Shaping a nanobody against a CAP domain-containing protein

A loop tyrosine, met by two of the nanobody's binding loops at once, is the landmark of this site on a CAP domain-containing protein from Actinomycetes. Every structure and binding effect described here is predicted by computation, not measured.

Target: MTSLEKQVFDNVNAQRTANGCAALVVDASLQKAAHDYAAEMVRTHNFSHTSASGKSPTDRVKDAGYTRGGVGENIAMGFEGDPNGVVNNATYGWMSSSGHRANILNCGYTRTGVGYDSGNIDPNYADGSWVQVFG

Starting nanobody: EVQLVESGGGLVQAGGFLRLSCELRGSDFKYIIMAWFRQAPGKEREFVAGMGKKATYAEFVKGRFTISRDNAKSTVYLQMSSLKPEDTAIYFCARLKPYGSVYVPEDYEYWGRGTQVTVSS

A model of the two together, with the target as the first chain:
Amino acid sequence: MTSLEKQVFDNVNAQRTANGCAALVVDASLQKAAHDYAAEMVRTHNFSHTSASGKSPTDRVKDAGYTRGGVGENIAMGFEGDPNGVVNNATYGWMSSSGHRANILNCGYTRTGVGYDSGNIDPNYADGSWVQVFG
Amino acid sequence: EVQLVESGGGLVQAGGFLRLSCELRGSDFKYIIMAWFRQAPGKEREFVAGMGKKATYAEFVKGRFTISRDNAKSTVYLQMSSLKPEDTAIYFCARLKPYGSVYVPEDYEYWGRGTQVTVSS
């Protein structure tokens, strides 16, 4: 887990504990899946939960060795190197989007991985590719 | 409350120039995409230029208009030159929804009231 990935992880866990959920722990397979997908979205210029080769978040975590079911995924592009913005920005952060917030505040998740790539997914948007996977 | 405040419109002769300004109030400015649209009487609102990380231009104004931003002032500008009577319209600024399409007016969630540009022949 890189420094910026850890800062996303810490910001998400702060939100979880403030809202009555247990903090997530890093899972090595989820971490690999999230990190690799953040880079893949940059390489393929594809901002989607479905990869350019047609793989779902479930497929990607299984490919990385994750054997449990029931995964969720949050993605973002932009924010440059601002992990607090990704989670907490009042206009565009994950906590300001009901679908993304629902993943963060799902107390049933216990494991996570976070990916960041400094590259650009879409030329109209700022640099930054961010993935969080929950399990 | 999010507000977009346009200024700089007016009457100008063909071949002239104007600078439009749009200030965004009540919102983060750093990560957003802002755009200018225009609407002539009896026509649909159409994309003119967008400003995110880079500038994007409609084909009909490319080379004549320049969009820019000043993050310290939370403002986007449209520098218009070589104006033609066909450029006569109300010019609106707008803020794009997260991950919206720059060219699609339905993907813009906040709009200014507009500023009139009139180009006389």

Numbering runs sequentially along each chain, without an antibody scheme. Residues belong to the nanobody unless marked as the target's, and its binding loops are CDR1, CDR2 and CDR3. Each variant is built from, and compared with, the best design so far.

Problem. In CDR1, Tyr31 rests against target Phe79, Asp82 and Tyr92, hydrogen-bonding to the aspartate. In CDR3, Gly100 makes a backbone hydrogen bond to target Tyr125. Are p.Tyr31Ser and p.Gly100Glu together expected to increase affinity?

Solution. No; a decrease is expected, and the starting design stays. No reliable binding pose emerges. Serine probably cannot fill the ring's space, and glutamate may crowd a spot suited to glycine.

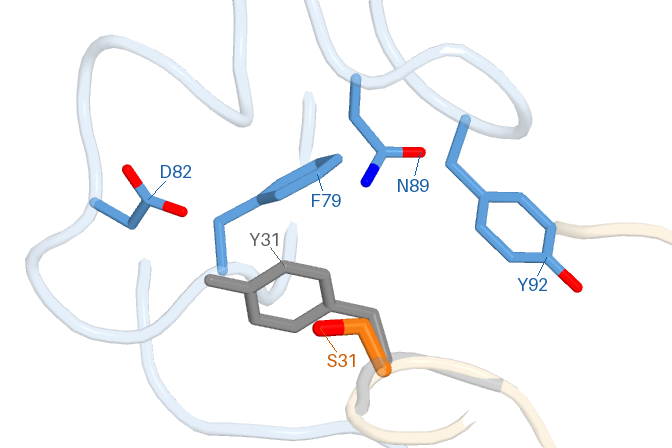
The p.Tyr31Ser substitution, old side chain gray and new orange, with target Phe79, Asp82 and Tyr92 in blue. In every panel, a dashed line is a polar contact in that particular model; the discussion ignores those that don't recur across predictions.

Problem. In CDR1, Asp28 hydrogen-bonds to target Asn89, while Ile33 lies against target Asn124 and Tyr125. After p.Asp28Arg and p.Ile33Gly, is the nanobody predicted to bind more or less avidly?

Solution. Less avidly, the prediction suggests, and its placement is uncertain. Arginine cannot accept hydrogen bonds as aspartate does, and glycine removes a hydrophobic side chain; either could matter.

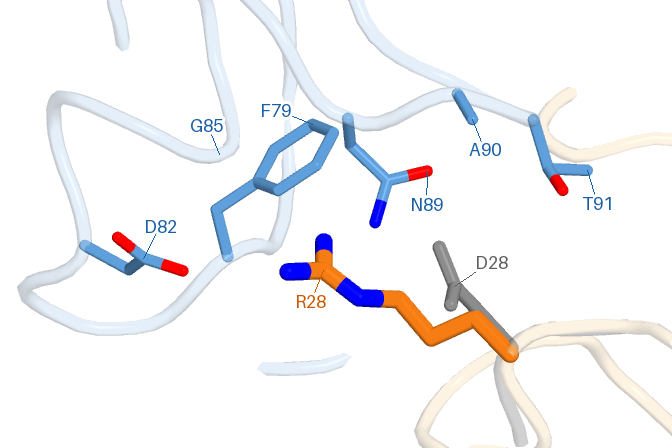
The p.Asp28Arg substitution with target Asp82, Asn89 and Thr91.

Problem. Lys53 in CDR2 pairs backbone to backbone with target Asn124, touches target Tyr125 and Ala126, and forms a salt bridge with target Asp127. Tyr99 in CDR3 contacts target Phe47, Ala76 and Met77. Is p.Lys53Leu with p.Tyr99Met an upgrade?

Solution. No, a predicted downgrade, without a dependable pose. Leucine cannot form the salt bridge, and methionine lacks the flat ring that may suit the hydrophobic patch.

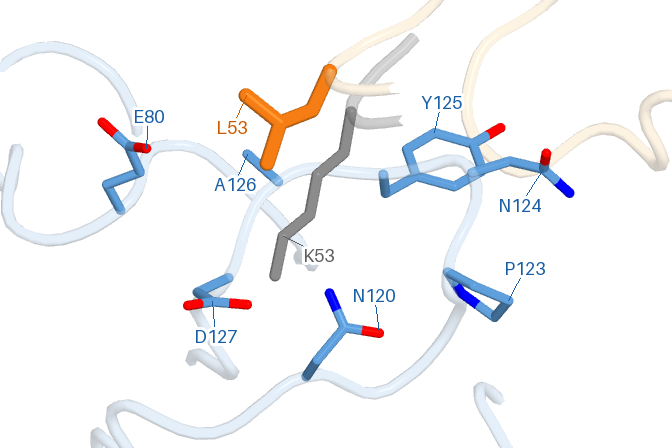
The p.Lys53Leu substitution with target Asn124, Tyr125, Ala126 and Asp127.

Problem. Gly52 in CDR2 only grazes target Asn124, and Leu96 in CDR3 has a backbone hydrogen bond to target Tyr92. Rate p.Gly52Phe with p.Leu96Met: helps, hurts, or neutral?

Solution. Hurts, by prediction. The complex is too uncertain to explain why, though a bulky ring replacing glycine could distort CDR2.

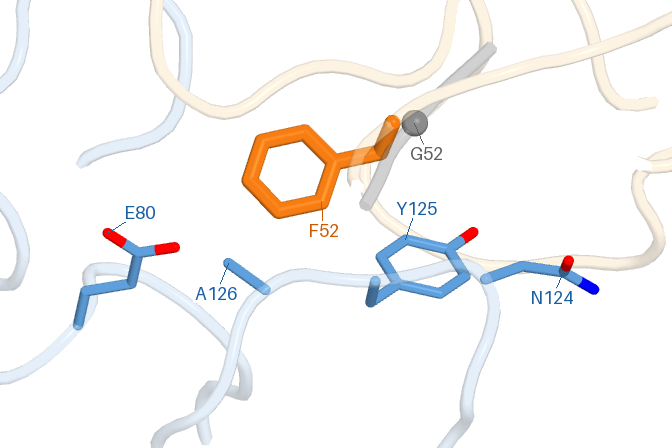
The p.Gly52Phe substitution with target Asn124, Tyr125 and Ala126.

Problem. Asp28 bonds to target Asn89, and Pro98 in CDR3 sits against target Tyr92. Are p.Asp28Ser and p.Pro98Ile expected to increase affinity?

Solution. No; a decrease is expected, and no convincing pose is found. Proline may both stiffen the loop and fit the aromatic ring, while serine may be too short to keep the hydrogen bond.

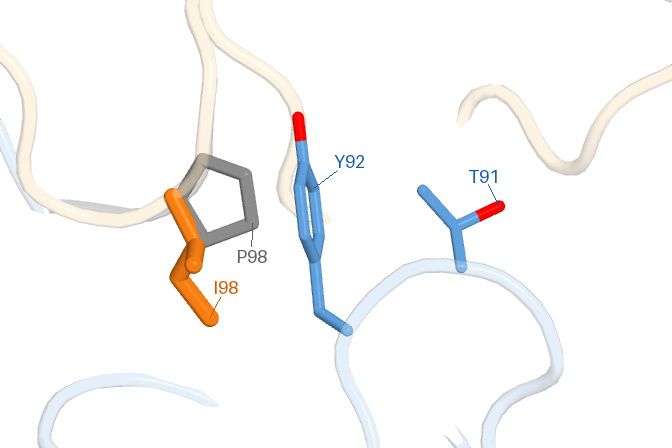
The p.Pro98Ile substitution with target Thr91 and Tyr92.

Problem. Ile32 in CDR1 leans on target Tyr92, Thr56 in CDR2 hydrogen-bonds to target Asn124, and Tyr103 in CDR3 has no lasting target contact. After p.Ile32Ala, p.Thr56Asn and p.Tyr103Asp, is modelled binding more or less avid?

Solution. More avid, it seems from the model, and all three substitutions carry forward. Ala32 only brushes target Tyr92, Asn56 keeps the bond to target Asn124, and Asp103 remains without a steady partner. Tyr99 gains a hydrogen bond to the backbone of target Met77, while Leu96 loses its bond to target Tyr92. The loops may settle differently, but no single substitution can take the credit.

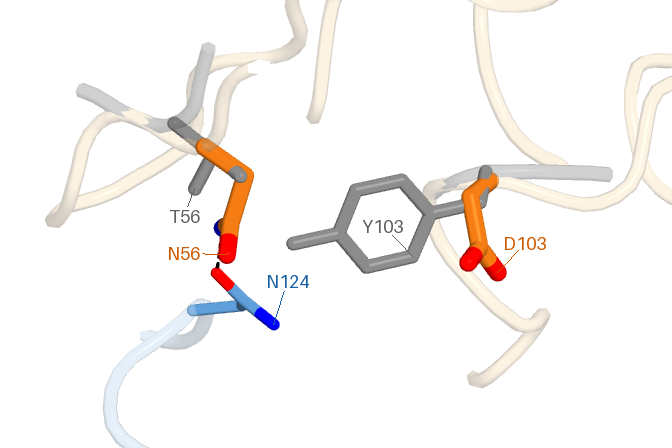
The p.Thr56Asn and p.Tyr103Asp substitutions with target Asn124.

Problem. Ser27 in CDR1 lightly touches target Thr91, and Lys53 lies along the target loop from Asn124 to Asp127. Is p.Ser27Gly with p.Lys53Arg an upgrade?

Solution. No, a computed downgrade. Arg53 keeps the backbone pairing and packing but loses the salt bridge to target Asp127. Gly27 makes no stable contact, although Asp28 now meets target Tyr92. Lysine's geometry may matter as well as its charge, or glycine may loosen CDR1.

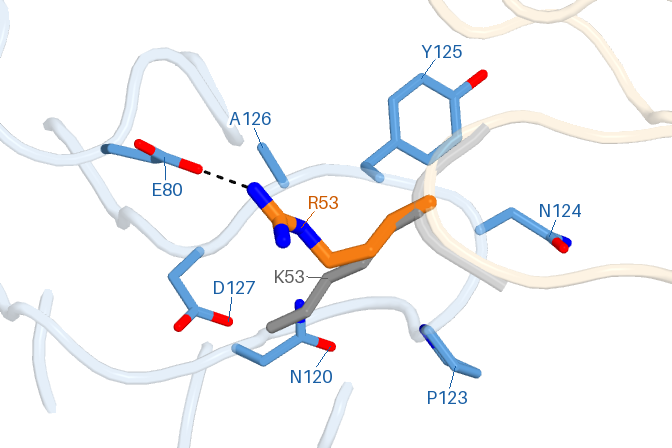
The p.Lys53Arg substitution with target Asn124, Tyr125, Ala126 and Asp127.

Problem. Tyr31 contacts target Phe79 and Tyr92 and hydrogen-bonds to target Asp82. Leu96 now just skims target Tyr92 and Tyr125. Rate p.Tyr31Phe with p.Leu96Thr: helps, hurts, or neutral?

Solution. Hurts, in the prediction. Phe31 keeps both aromatic contacts but gives up the hydrogen bond with nothing added in its place. Ile33 and Val102 also stop packing against target Asn124. These losses may outweigh a new backbone hydrogen bond from Asp28 to target Thr91 and a salt bridge from Lys30 to target Glu80.

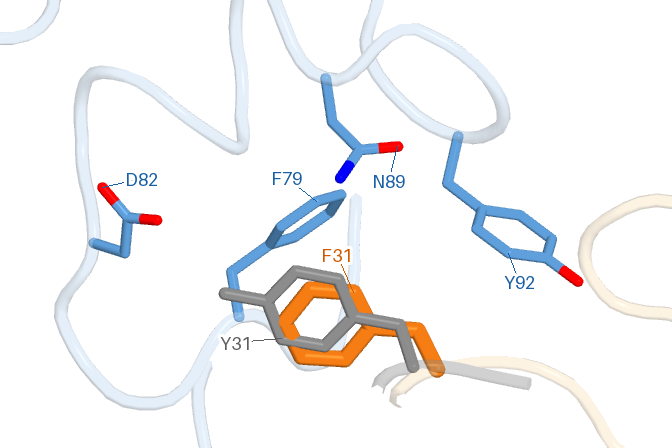
The p.Tyr31Phe substitution with target Phe79, Asp82 and Tyr92.

Problem. In CDR3, Arg95 grazes target Thr91 and Tyr92, Pro98 rests on that tyrosine, and Val102 contacts target Asn124. Are p.Arg95Trp, p.Pro98Leu and p.Val102Asn expected to increase affinity?

Solution. No; a large decrease is expected, with no trustworthy pose. Adding bulk, removing proline's constraint and making a hydrophobic contact polar may together disrupt CDR3.

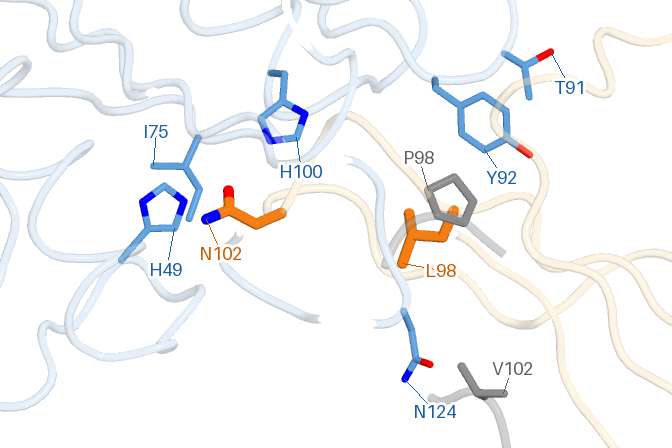
The p.Val102Asn and p.Pro98Leu substitutions with target Thr91, Tyr92 and Asn124.

Problem. Tyr31 still touches target Phe79 and Tyr92 and bonds to target Asp82, while Ser101 in CDR3 has no consistent target contact. After p.Tyr31Trp and p.Ser101Thr, is the nanobody predicted to bind more or less avidly?

Solution. More avidly, by prediction, so both are kept. Trp31 loses the hydrogen bond but retains the aromatic contacts and also reaches target Glu80 and Ala126. Thr101 finds no steady partner. Broader packing by the larger ring is a plausible reason, though the two substitutions are not tested separately.

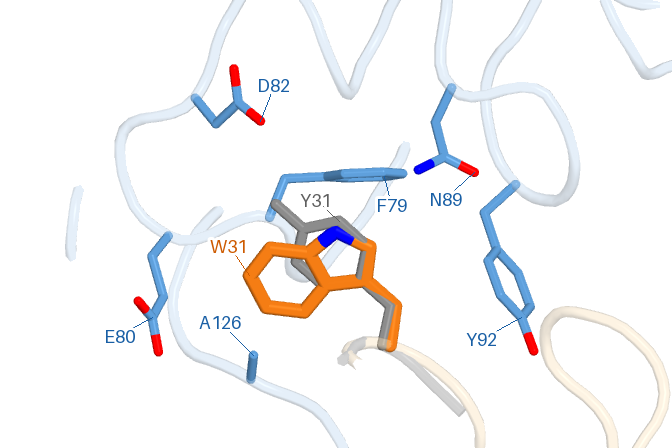
The p.Tyr31Trp substitution with target Phe79, Glu80, Tyr92 and Ala126.

Problem. Tyr99 lies against target Phe47 and Met77, and Gly100 has its backbone hydrogen bond to target Tyr125. Is p.Tyr99Asn with p.Gly100Val an upgrade?

Solution. No, a major predicted downgrade, and the nanobody cannot be placed with confidence. Small, polar asparagine probably covers the hydrophobic patch poorly, and branched valine may obstruct the backbone's close approach.

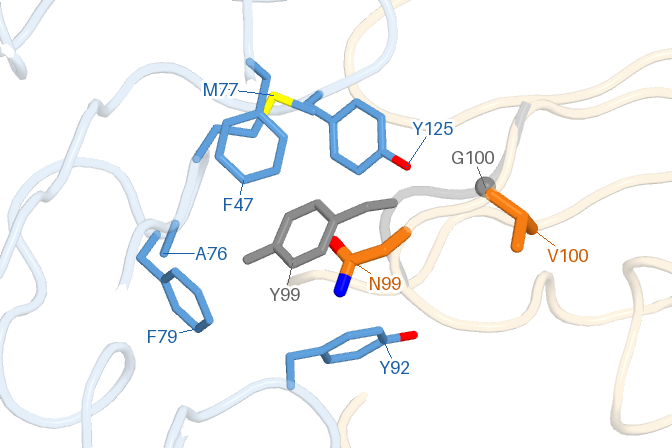
The p.Tyr99Asn and p.Gly100Val substitutions with target Phe47, Met77 and Tyr125.

Problem. Asp28 bonds to target Asn89 and contacts target Tyr92, which Ala32 only brushes. Lys53 retains its backbone pairing, packing and salt bridge along target Asn124 to Asp127. Rate p.Asp28Asn, p.Ala32Tyr and p.Lys53Phe together: helps, hurts, or neutral?

Solution. Hurts greatly, as computed, leaving no reliable pose. Phenylalanine cannot form a salt bridge, tyrosine may overcrowd position 32, and the lost charge at position 28 could also contribute.

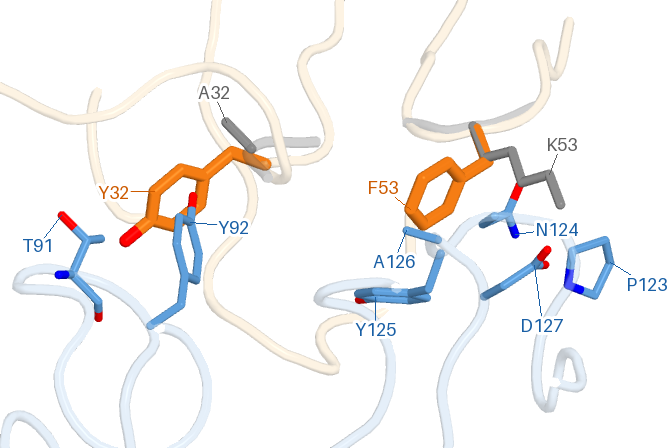
The p.Lys53Phe and p.Ala32Tyr substitutions with target Tyr92, Asn124 and Asp127.

Problem. Trp31 spans target Phe79, Glu80, Tyr92 and Ala126, and Val102 touches target Asn124. Are p.Trp31Lys and p.Val102Asp expected to increase affinity?

Solution. No; a steep decrease is expected, and the binding geometry is unresolved. Both substitutions put charges where hydrophobic side chains packed, and stripping water from those charges is probably costly.

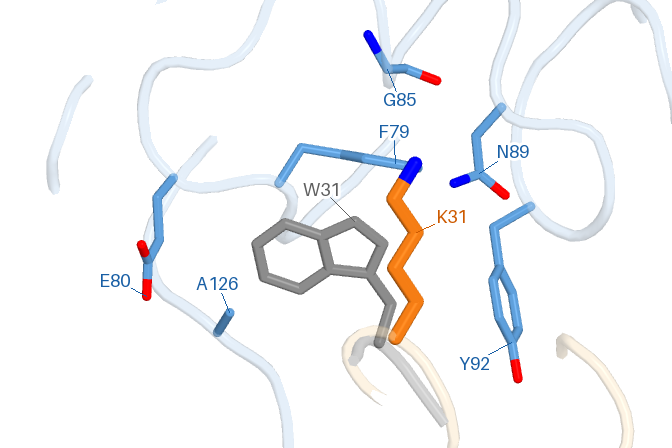
The p.Trp31Lys substitution with target Phe79, Glu80, Tyr92 and Ala126.

Problem. Lys54 in CDR2 rests on target Pro123, while Pro105 in CDR3 has no persistent target contact. After p.Lys54Arg and p.Pro105Glu, is modelled binding more or less avid?

Solution. More avid, the model suggests, and both carry forward. Arg54 keeps the proline contact and adds packing and a hydrogen bond with target Asn124, while Lys53 loses its packing against target Ala126. Arginine's broad hydrogen-bonding tip may explain the gain. Glu105 has no steady target partner, but an indirect contribution remains possible.

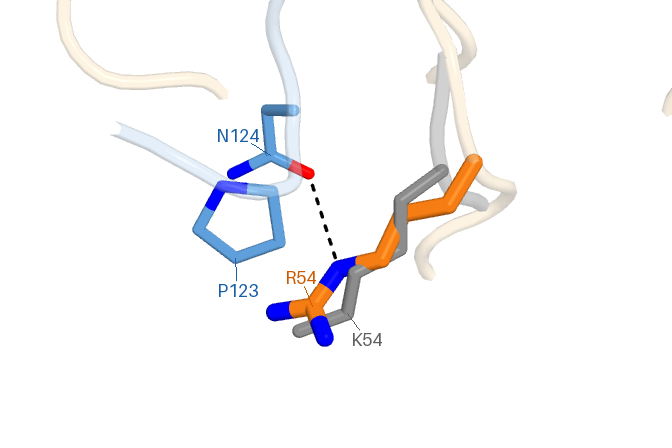
The p.Lys54Arg substitution with target Pro123 and Asn124.

Problem. Ile33 lies against target Asn124 and Tyr125, and Lys53 engages both while bridging to target Asp127. Is p.Ile33Gly with p.Lys53Asn an upgrade?

Solution. No, a severe predicted downgrade, with no credible pose. Removing the isoleucine side chain and the lysine's charge probably takes two supports from the same target loop.

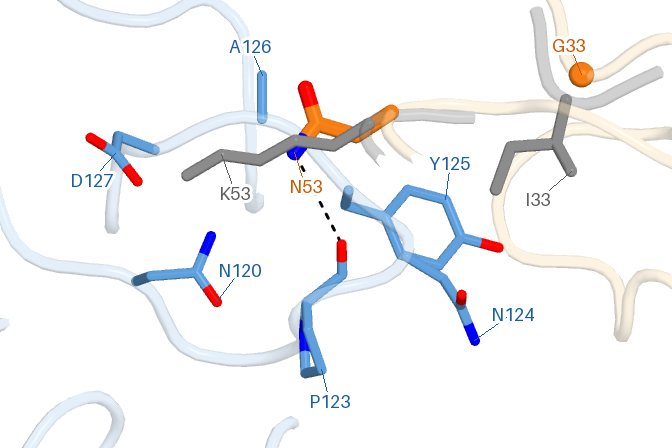
The p.Lys53Asn and p.Ile33Gly substitutions with target Asn124, Tyr125 and Asp127.

The best design overall carries p.Tyr31Trp, p.Ile32Ala, p.Lys54Arg, p.Thr56Asn, p.Ser101Thr, p.Tyr103Asp and p.Pro105Glu. It is predicted to be far better than the start, and its interface is modelled with confidence.

Final nanobody: EVQLVESGGGLVQAGGFLRLSCELRGSDFKWAIMAWFRQAPGKEREFVAGMGKRANYAEFVKGRFTISRDNAKSTVYLQMSSLKPEDTAIYFCARLKPYGTVDVEEDYEYWGRGTQVTVSS

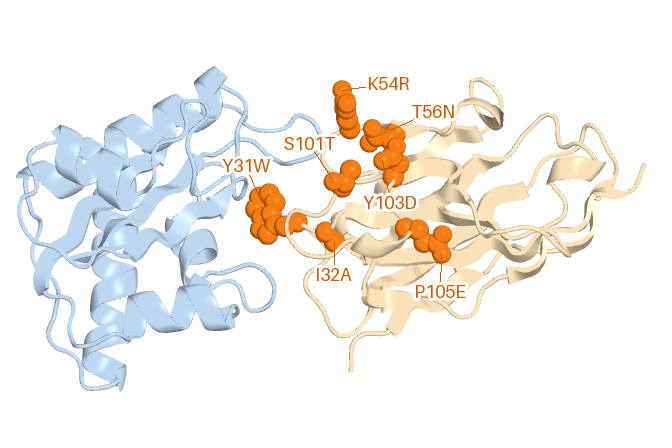
The whole final complex, target pale blue and nanobody pale orange, with side chains that differ from the start as orange spheres.

The predictions favor a binder that covers this target's aromatic residues while holding its Pro123 to Asp127 loop. For the first task, they favor a large aromatic at position 31, with tryptophan spanning target Phe79 and Tyr92, proline at 98 against the same tyrosine, and tyrosine at 99 over target Phe47, Met77 and Tyr125. Nearby, the short polar Ser27 and Asp28 hydrogen-bond to target Thr91 and Asn89, and alanine suffices at 32.

Along the target loop, they favor lysine at 53 for backbone pairing and the salt bridge to target Asp127. Target Asn124 takes hydrogen bonds from Arg54 and Asn56 and packing from the hydrophobic Ile33 and Val102, while Tyr99 and Gly100 make backbone hydrogen bonds to target Tyr125.

The predictions disfavor variants that replace Lys53, even with arginine, shrink Ile33 to glycine, add a side chain at Gly100, remove the rings at 31, 98 or 99, or make Val102 polar. Because every variant combines substitutions, these preferences for individual positions remain inferences.